Researcher: The target is a four helix bundle protein from Bacteroidota, possibly one domain of it. Its helical face mixes greasy side chains with charged and polar ones, so a nanobody has to cover the former without stranding the latter.

The target sequence is MLNLSHKKLIAWQRAIEFLPVLYQLAEKLPNEERYNLVSQMKRAGLSVSNNLAEGSSRKSKLEKNRFFEIACSSLVEIDNCIEASLILKFLSKNDINNAETKLEEMFKLISGLIASNNK

The starting nanobody is QVQLVESGGGVVQPGRSLRLSCAASGSVSNIILMGWYRQAPGKQRELVASIFSIDGYTNYADSVKGRFTISRDNSKNTMYLQMNSLKPEDTAVYYCYALEEEDDDEGEMEVHLYWGQGTQVTVSS

Here is the predicted structure of the unmutated complex.
């Protein structure tokens, strides 16, 4: 594993720490969703950290924000998967409280990164 | 495969200390993050502390900052949680976890999450 500067980014660390939360939540979905909602949730979770890493390696603020915006979009995708899981009654409100708190925190952190680059 | 074995839980009085251990075995070379979650009766599972393999970056829940210290002995593939100034609110089952990273056939990040079976910590007078 490389020791790159993106690993010191708080938003990246929160995205990695979120993966255990997301994977535990995905395990509660029915087996029929393994290649549907489960796959989509896990892929979107990895996309947050991947795009934070990619953006942090870019030199220009415009390029950085392009990737940081993809990371934000991946958070919205996770939120939509959770909403779909609630509507379909695969999850209950008790199941999602920890994930909701973490998603909100990450969204604020990444939005702050984007805003600081627009300054 | 990674196996995680916790030890060090028990019953203690408020203000005392405990040290939890989590020994990792199996294919441990690609673990990128280890840490502890806890779950009190009737409560949501919450992160307690985590430590990154590469830089040793640590993170702590606000409720344990300044009291708990996470550390790792790479020669033994063992993670520790030193819990000082224990409070009744720290009573919970403590779960060790590890996140293993590997690249798939296309070079994309793939992760595997492992859990220990949990160890009970009870703080009561």
């Amino acid at each position: 594993m490389l020791n790159l500067s993106h690993k010191k980014l708080i938003a990246w660390q929160r995205a990695i720490e979120f993966l255990p939360v997301l994977y535990q939540l995905a395990e509660k979905l029915p087996n029929e969703e393994r290649y549907n909602l489960v796959s989509q949730m896990k892929r979107a979770g990895l996309s947050v950290s991947n795009n934070l890493a990619e953006g942090s390696s870019r030199k220009s603020k415009l390029e950085k924000n392009r990737f940081f915006e993809i990371a934000c979009s991946s958070l919205v995708e996770i939120d939509n998967c959770i909403e779909a899981s609630l509507i379909l009654k695969f999850l209950s409100k008790n199941d999602i409280n920890n994930a909701e708190t973490k998603l909100e925190e990450m969204f604020k952190l990444i939005s702050g990164l984007i805003a600081s680059n627009n300054k | 495969q990674v196996q995680l074995v916790e030890s060090g839980g028990g019953v203690v009085q408020p203000g005392r200390s405990l040290r939890l251990s989590c020994a990792a075995s199996g294919s441990v070379s690609n673990i990128i993050l280890m840490g502890w979650y806890r779950q009190a009766p009737g409560k949501q599972r919450e992160l307690v502390a985590s430590i990154f393999s590469i830089d040793g970056y640590t993170n702590y829940a606000d409720s344990v900052k300044g009291r708990f210290t996470i550390s790792r002995d790479n020669s033994k593939n063992t993670m520790y949680l030193q819990m000082n100034s224990l409070k009744p609110e720290d009573t919970a089952v403590y779960y060790c976890y590890a996140l293993e990273e590997e690249d798939d056939d296309e070079g994309e990040m793939e992760v595997h999450l492992y859990w220990g079976q949990g160890t009970q910590v009870t703080v009561s007078s």

Modeller: Every structure and binding outcome here is a prediction, and nothing is measured. Numbering runs sequentially along each chain, without an antibody scheme. In the starting model, the CDRs cover target residues including Q13, I16, E17, L19 and P20, while the framework reaches V21 and Q24. Substitutions are always in the binder, and each variant is built on and compared with the current lead.

Researcher: Does L99I, in CDR3, make the binder stick better?

Modeller: No, predicted binding is far worse. Leucine rests against target L19, whereas the isoleucine variant has no reliable pose. Both are hydrophobic, so branching nearer the backbone may spoil the fit.

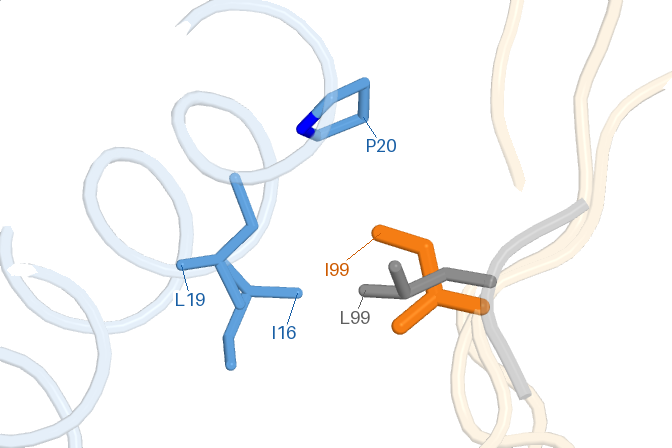
L99I is shown with target I16, L19 and P20, with the old side chain gray, the new one orange and target residues blue. Throughout, dashed lines are the polar contacts of just the one model drawn; the text follows the consensus of the predictions, so the two can differ.

Researcher: True or false: M109I, also in CDR3, strengthens binding.

Modeller: False; predicted binding is much weaker. Methionine only brushes target I16, L46, S49 and N50, yet with isoleucine no convincing complex forms. Such light contacts explain little, though the loop may need methionine's flexible, unbranched chain.

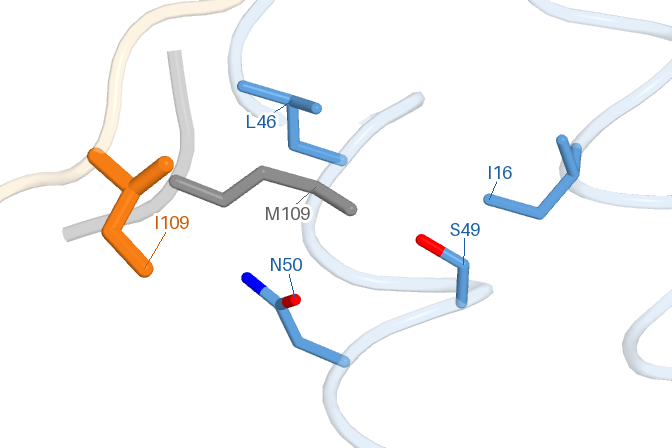
M109I is shown with target I16, L46, S49 and N50.

Researcher: Does D103R, in CDR3, improve recognition of the target?

Modeller: Yes, modelled recognition improves. Aspartate has no lasting contact, while arginine hydrogen bonds to target N50. Its longer reach probably helps, as might reversing a charge in a very acidic loop. This becomes the current lead.

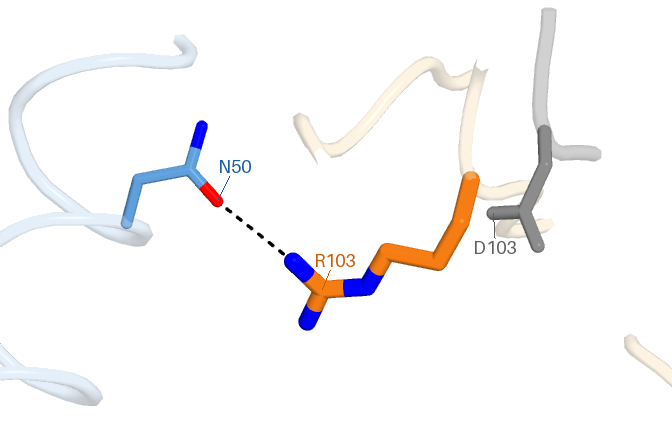
D103R is shown with target N50.

Researcher: Could D55N, in CDR2, boost affinity?

Modeller: No, predicted affinity stays level. Aspartate grazes target K7, K8 and Q13. Asparagine hydrogen bonds to the K7 backbone, but that brings no net gain, and D55 stays.

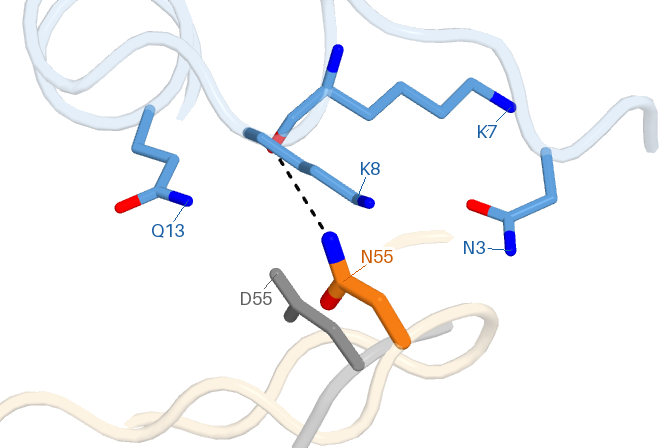
D55N is shown with target N3, K7, K8 and Q13.

Researcher: Describe how the I32L+E110D variant binds.

Modeller: It is predicted to bind more tightly than the current lead, and replaces it. In CDR1, leucine lies against target M1 and I16, just as isoleucine does. In CDR3, the shorter aspartate skims target Y23 as well as the L46 that glutamate brushes. These small differences neither explain the gain nor show which substitution supplies it.

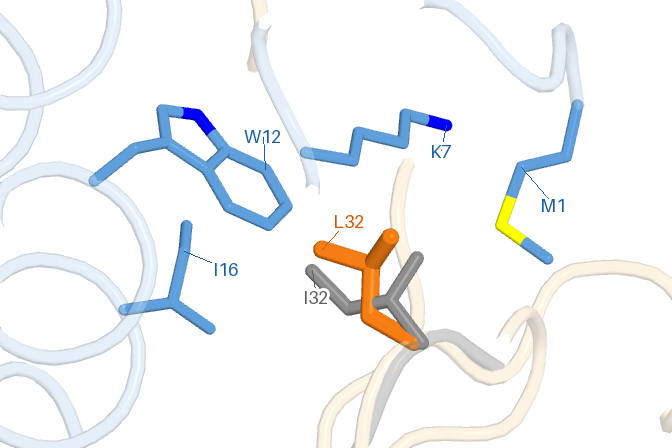
I32L is shown with target M1, K7, W12 and I16.

Researcher: Rate I31L+E101Y: helps, hurts, or neutral?

Modeller: It hurts badly in the prediction. I31 in CDR1 only grazes target M1, and E101 in CDR3 grazes M1 and K7, but the variant finds no dependable pose. A bulky ring replacing an acid near lysine could be unfavorable, although I31L may also contribute.

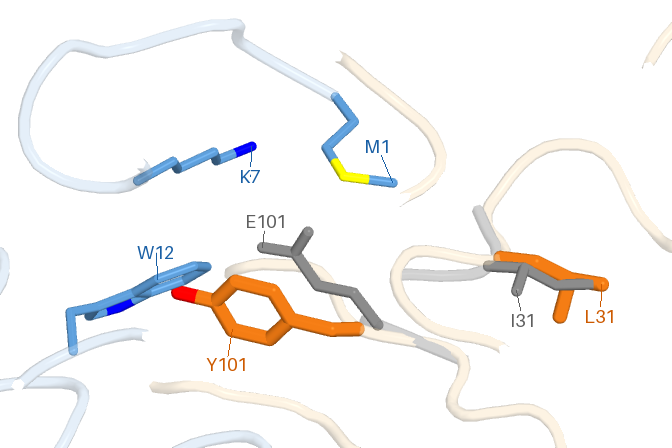
E101Y and I31L are shown with target M1, K7 and W12.

Researcher: Do L33R+N59K together tighten the binder's hold?

Modeller: No, the modelled hold is far weaker, with no trustworthy pose. L33 in CDR1 and N59 in CDR2 both lean on target E17. Positive charges look complementary there, but long, charged side chains may crowd a close fit or be costly to bury.

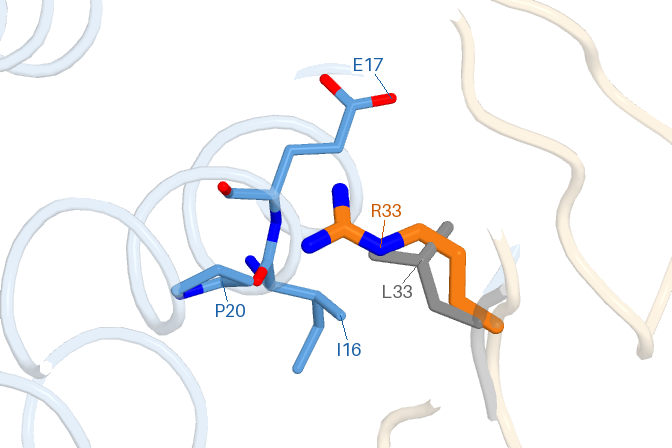
L33R, with the variant laid onto the earlier design's pose, is shown with target I16, E17 and P20.

Researcher: True or false: Y57K+H112S strengthens binding.

Modeller: True, predicted binding improves, and both enter the current lead. In CDR2, tyrosine rests on target Q13, whereas lysine hydrogen bonds to it, despite the like charge of target R14 nearby. Position 112 in CDR3 has no persistent contact either way. Elsewhere, binder E101 gains a salt bridge to target K7, while binder L32 and I54 lose packing on M1, and F52 on W12. The polar contacts may outweigh those losses, but neither substitution can be credited alone.

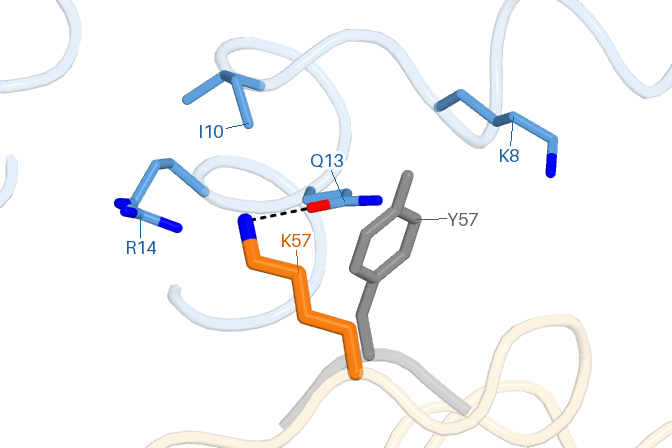
Y57K is shown with target K8, I10, Q13 and R14.

Researcher: Does D55N+E106A give better recognition?

Modeller: No; computed recognition is essentially unaffected, so neither is kept. Asparagine brushes target K7 in addition to Q13, and position 106 in CDR3 stays clear of the target with either side chain. The salt bridge from binder E101 to K7 disappears without evident cost, suggesting it is dispensable.

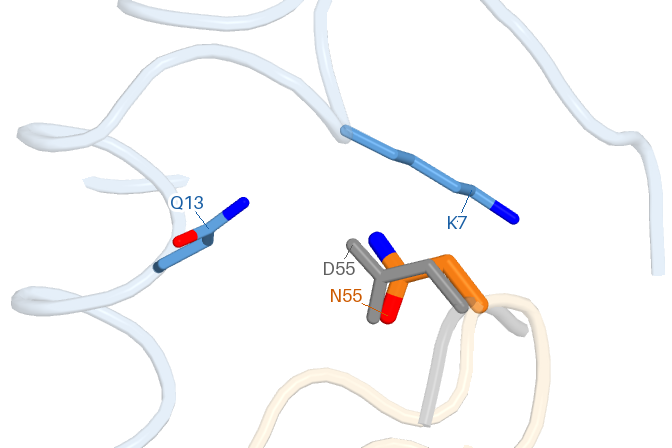
D55N is shown with target K7 and Q13.

Researcher: Could I54S, in CDR2, raise affinity?

Modeller: No, expected affinity stays about level, and I54 remains. Isoleucine and serine both just skim target K7, so little hydrophobic contact seems to be at stake. Binder F52 picks up packing on target W12, and N59 on E17, without clear benefit.

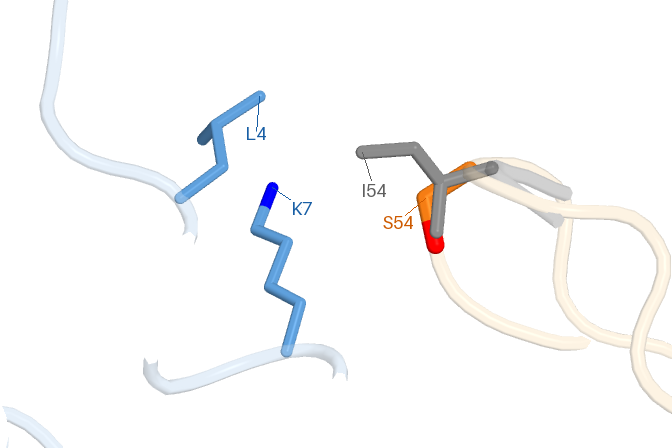
I54S is shown with target L4 and K7.

Researcher: How does the combined I54S+D55N variant bind?

Modeller: In the model, it binds much as the current lead does, and is set aside. Serine loses the light touch on target K7, while asparagine grazes K7 as well as Q13. Binder L32 regains target M1, and the E101 salt bridge goes. This part of CDR2 appears tolerant.

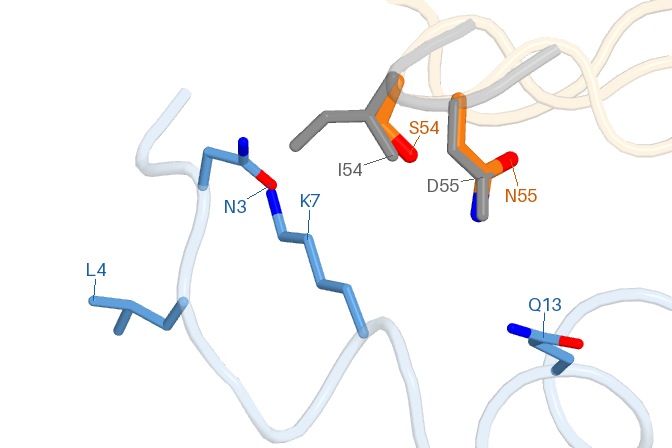
I54S and D55N are shown with target N3, L4, K7 and Q13.

Researcher: Is L33M+F52L helpful, harmful or neutral?

Modeller: It is very harmful to predicted binding. Methionine keeps leucine's contacts with target I16 and E17 and adds P20. In CDR2, F52 spans target Q13, I16 and E17, but leucine there misses I16, and binder K57 loses its hydrogen bond to Q13. The broad aromatic ring may matter, though L33M could share the blame.

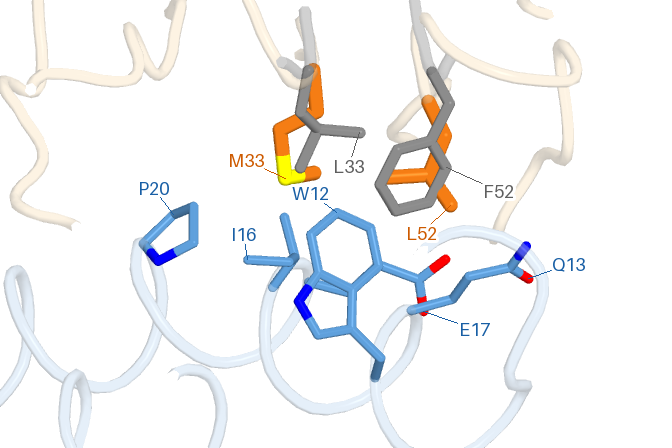
F52L and L33M are shown with target W12, Q13, I16, E17 and P20.

Researcher: Does D55N+E101L make the binder stick better?

Modeller: No, predicted binding is far worse. Asparagine again brushes target K7 and Q13. Leucine gives up the K7 salt bridge for slight contact with target I16 and L46. Binder M109 loses its packing on I16 and its backbone hydrogen bond to N50, and K57 its bond to Q13, despite added packing by binder L32, F52 and N59. Since D55N and loss of the bridge are tolerated in other variants, I suspect leucine unsettles CDR3.

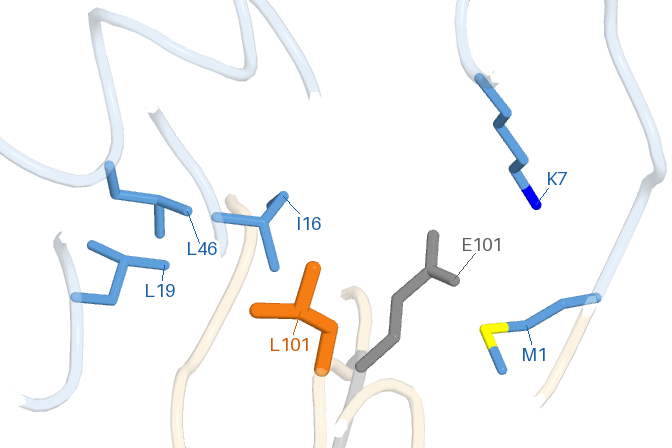
E101L is shown with target M1, K7, I16, L19 and L46.

Researcher: True or false: L32I+E108Q strengthens binding.

Modeller: False; predicted binding is essentially unchanged, and the current lead stands. Isoleucine keeps target I16 and adds M1. In CDR3, glutamine lies against target N50 just as glutamate does, so that contact seems not to need a charge.

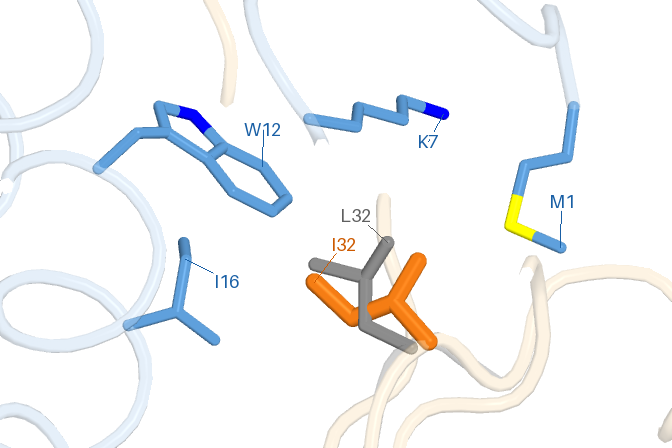
L32I is shown with target M1, K7, W12 and I16.

Researcher: Does L32R+L33Y improve recognition?

Modeller: No, modelled recognition worsens sharply, leaving no credible pose. Both CDR1 leucines cover target I16, and L33 also meets E17. A charge and a larger ring plausibly fit poorly against that nonpolar side chain, though their effects cannot be separated.

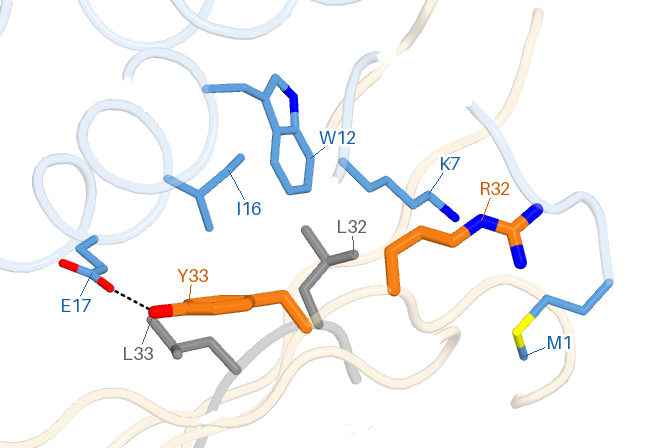
L33Y and L32R are shown with target M1, K7, W12, I16 and E17.

Researcher: Could D110L+L113Y, both in CDR3, boost affinity?

Modeller: No, expected affinity falls steeply, and the model settles on no reliable pose. D110 only skims target Y23 and L46, while L113 nestles against P20 and Y23. Tyrosine may be too large there, or losing aspartate may alter the loop.

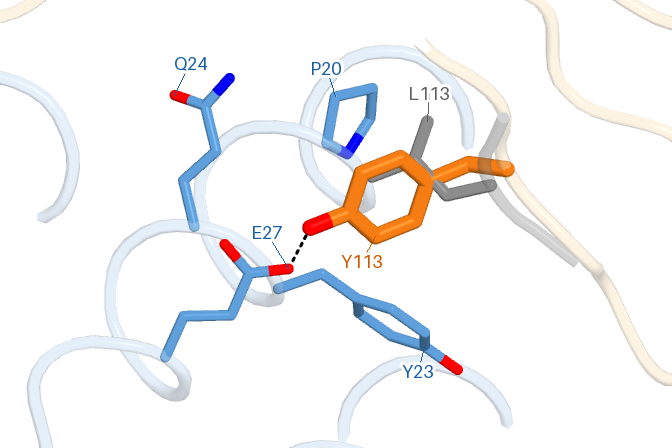
L113Y is shown with target P20, Y23, Q24 and E27.

Researcher: Which design comes out best overall?

Modeller: The one carrying I32L+Y57K+D103R+E110D+H112S. It is predicted to bind far better than the start, with a confidently modelled interface.

Its sequence is QVQLVESGGGVVQPGRSLRLSCAASGSVSNILLMGWYRQAPGKQRELVASIFSIDGKTNYADSVKGRFTISRDNSKNTMYLQMNSLKPEDTAVYYCYALEEERDDEGEMDVSLYWGQGTQVTVSS

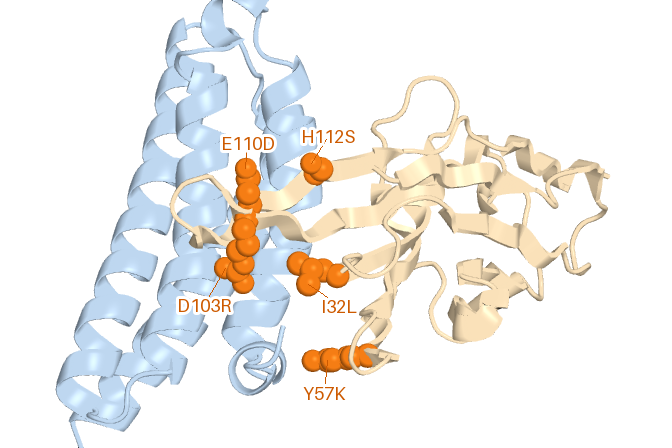
The whole final complex is shown with the target pale blue, the binder pale orange and side chains differing from the start as orange spheres.

Researcher: What does this target want from a binder?

Modeller: The predictions favor closely fitted nonpolar side chains over target I16, L19, P20, Y23 and L46. The binder supplies aliphatic L32, L33, L99, V111 and L113, flexible M109, and aromatic F52 and Y97. Framework Y37 and W115 meet target Q24.

Around that core, they favor polar partners: binder K57 for target Q13, Q44 for K28 and D95, and the M109 backbone for N50. Arginine is favored over aspartate at binder 103, although its bond to N50 is not evident in the final model. Glutamate is the safest choice at 101, even though its salt bridge comes and goes.

Binder positions 54, 55, 106 and 108 tolerate the substitutions tried. The predictions argue against isoleucine at 99 or 109 and, less certainly because the substitutions come in pairs, against charge or extra bulk at 32 and 33, lysine at 59, a smaller side chain at 52, a hydrophobic one at 101, and tyrosine at 113.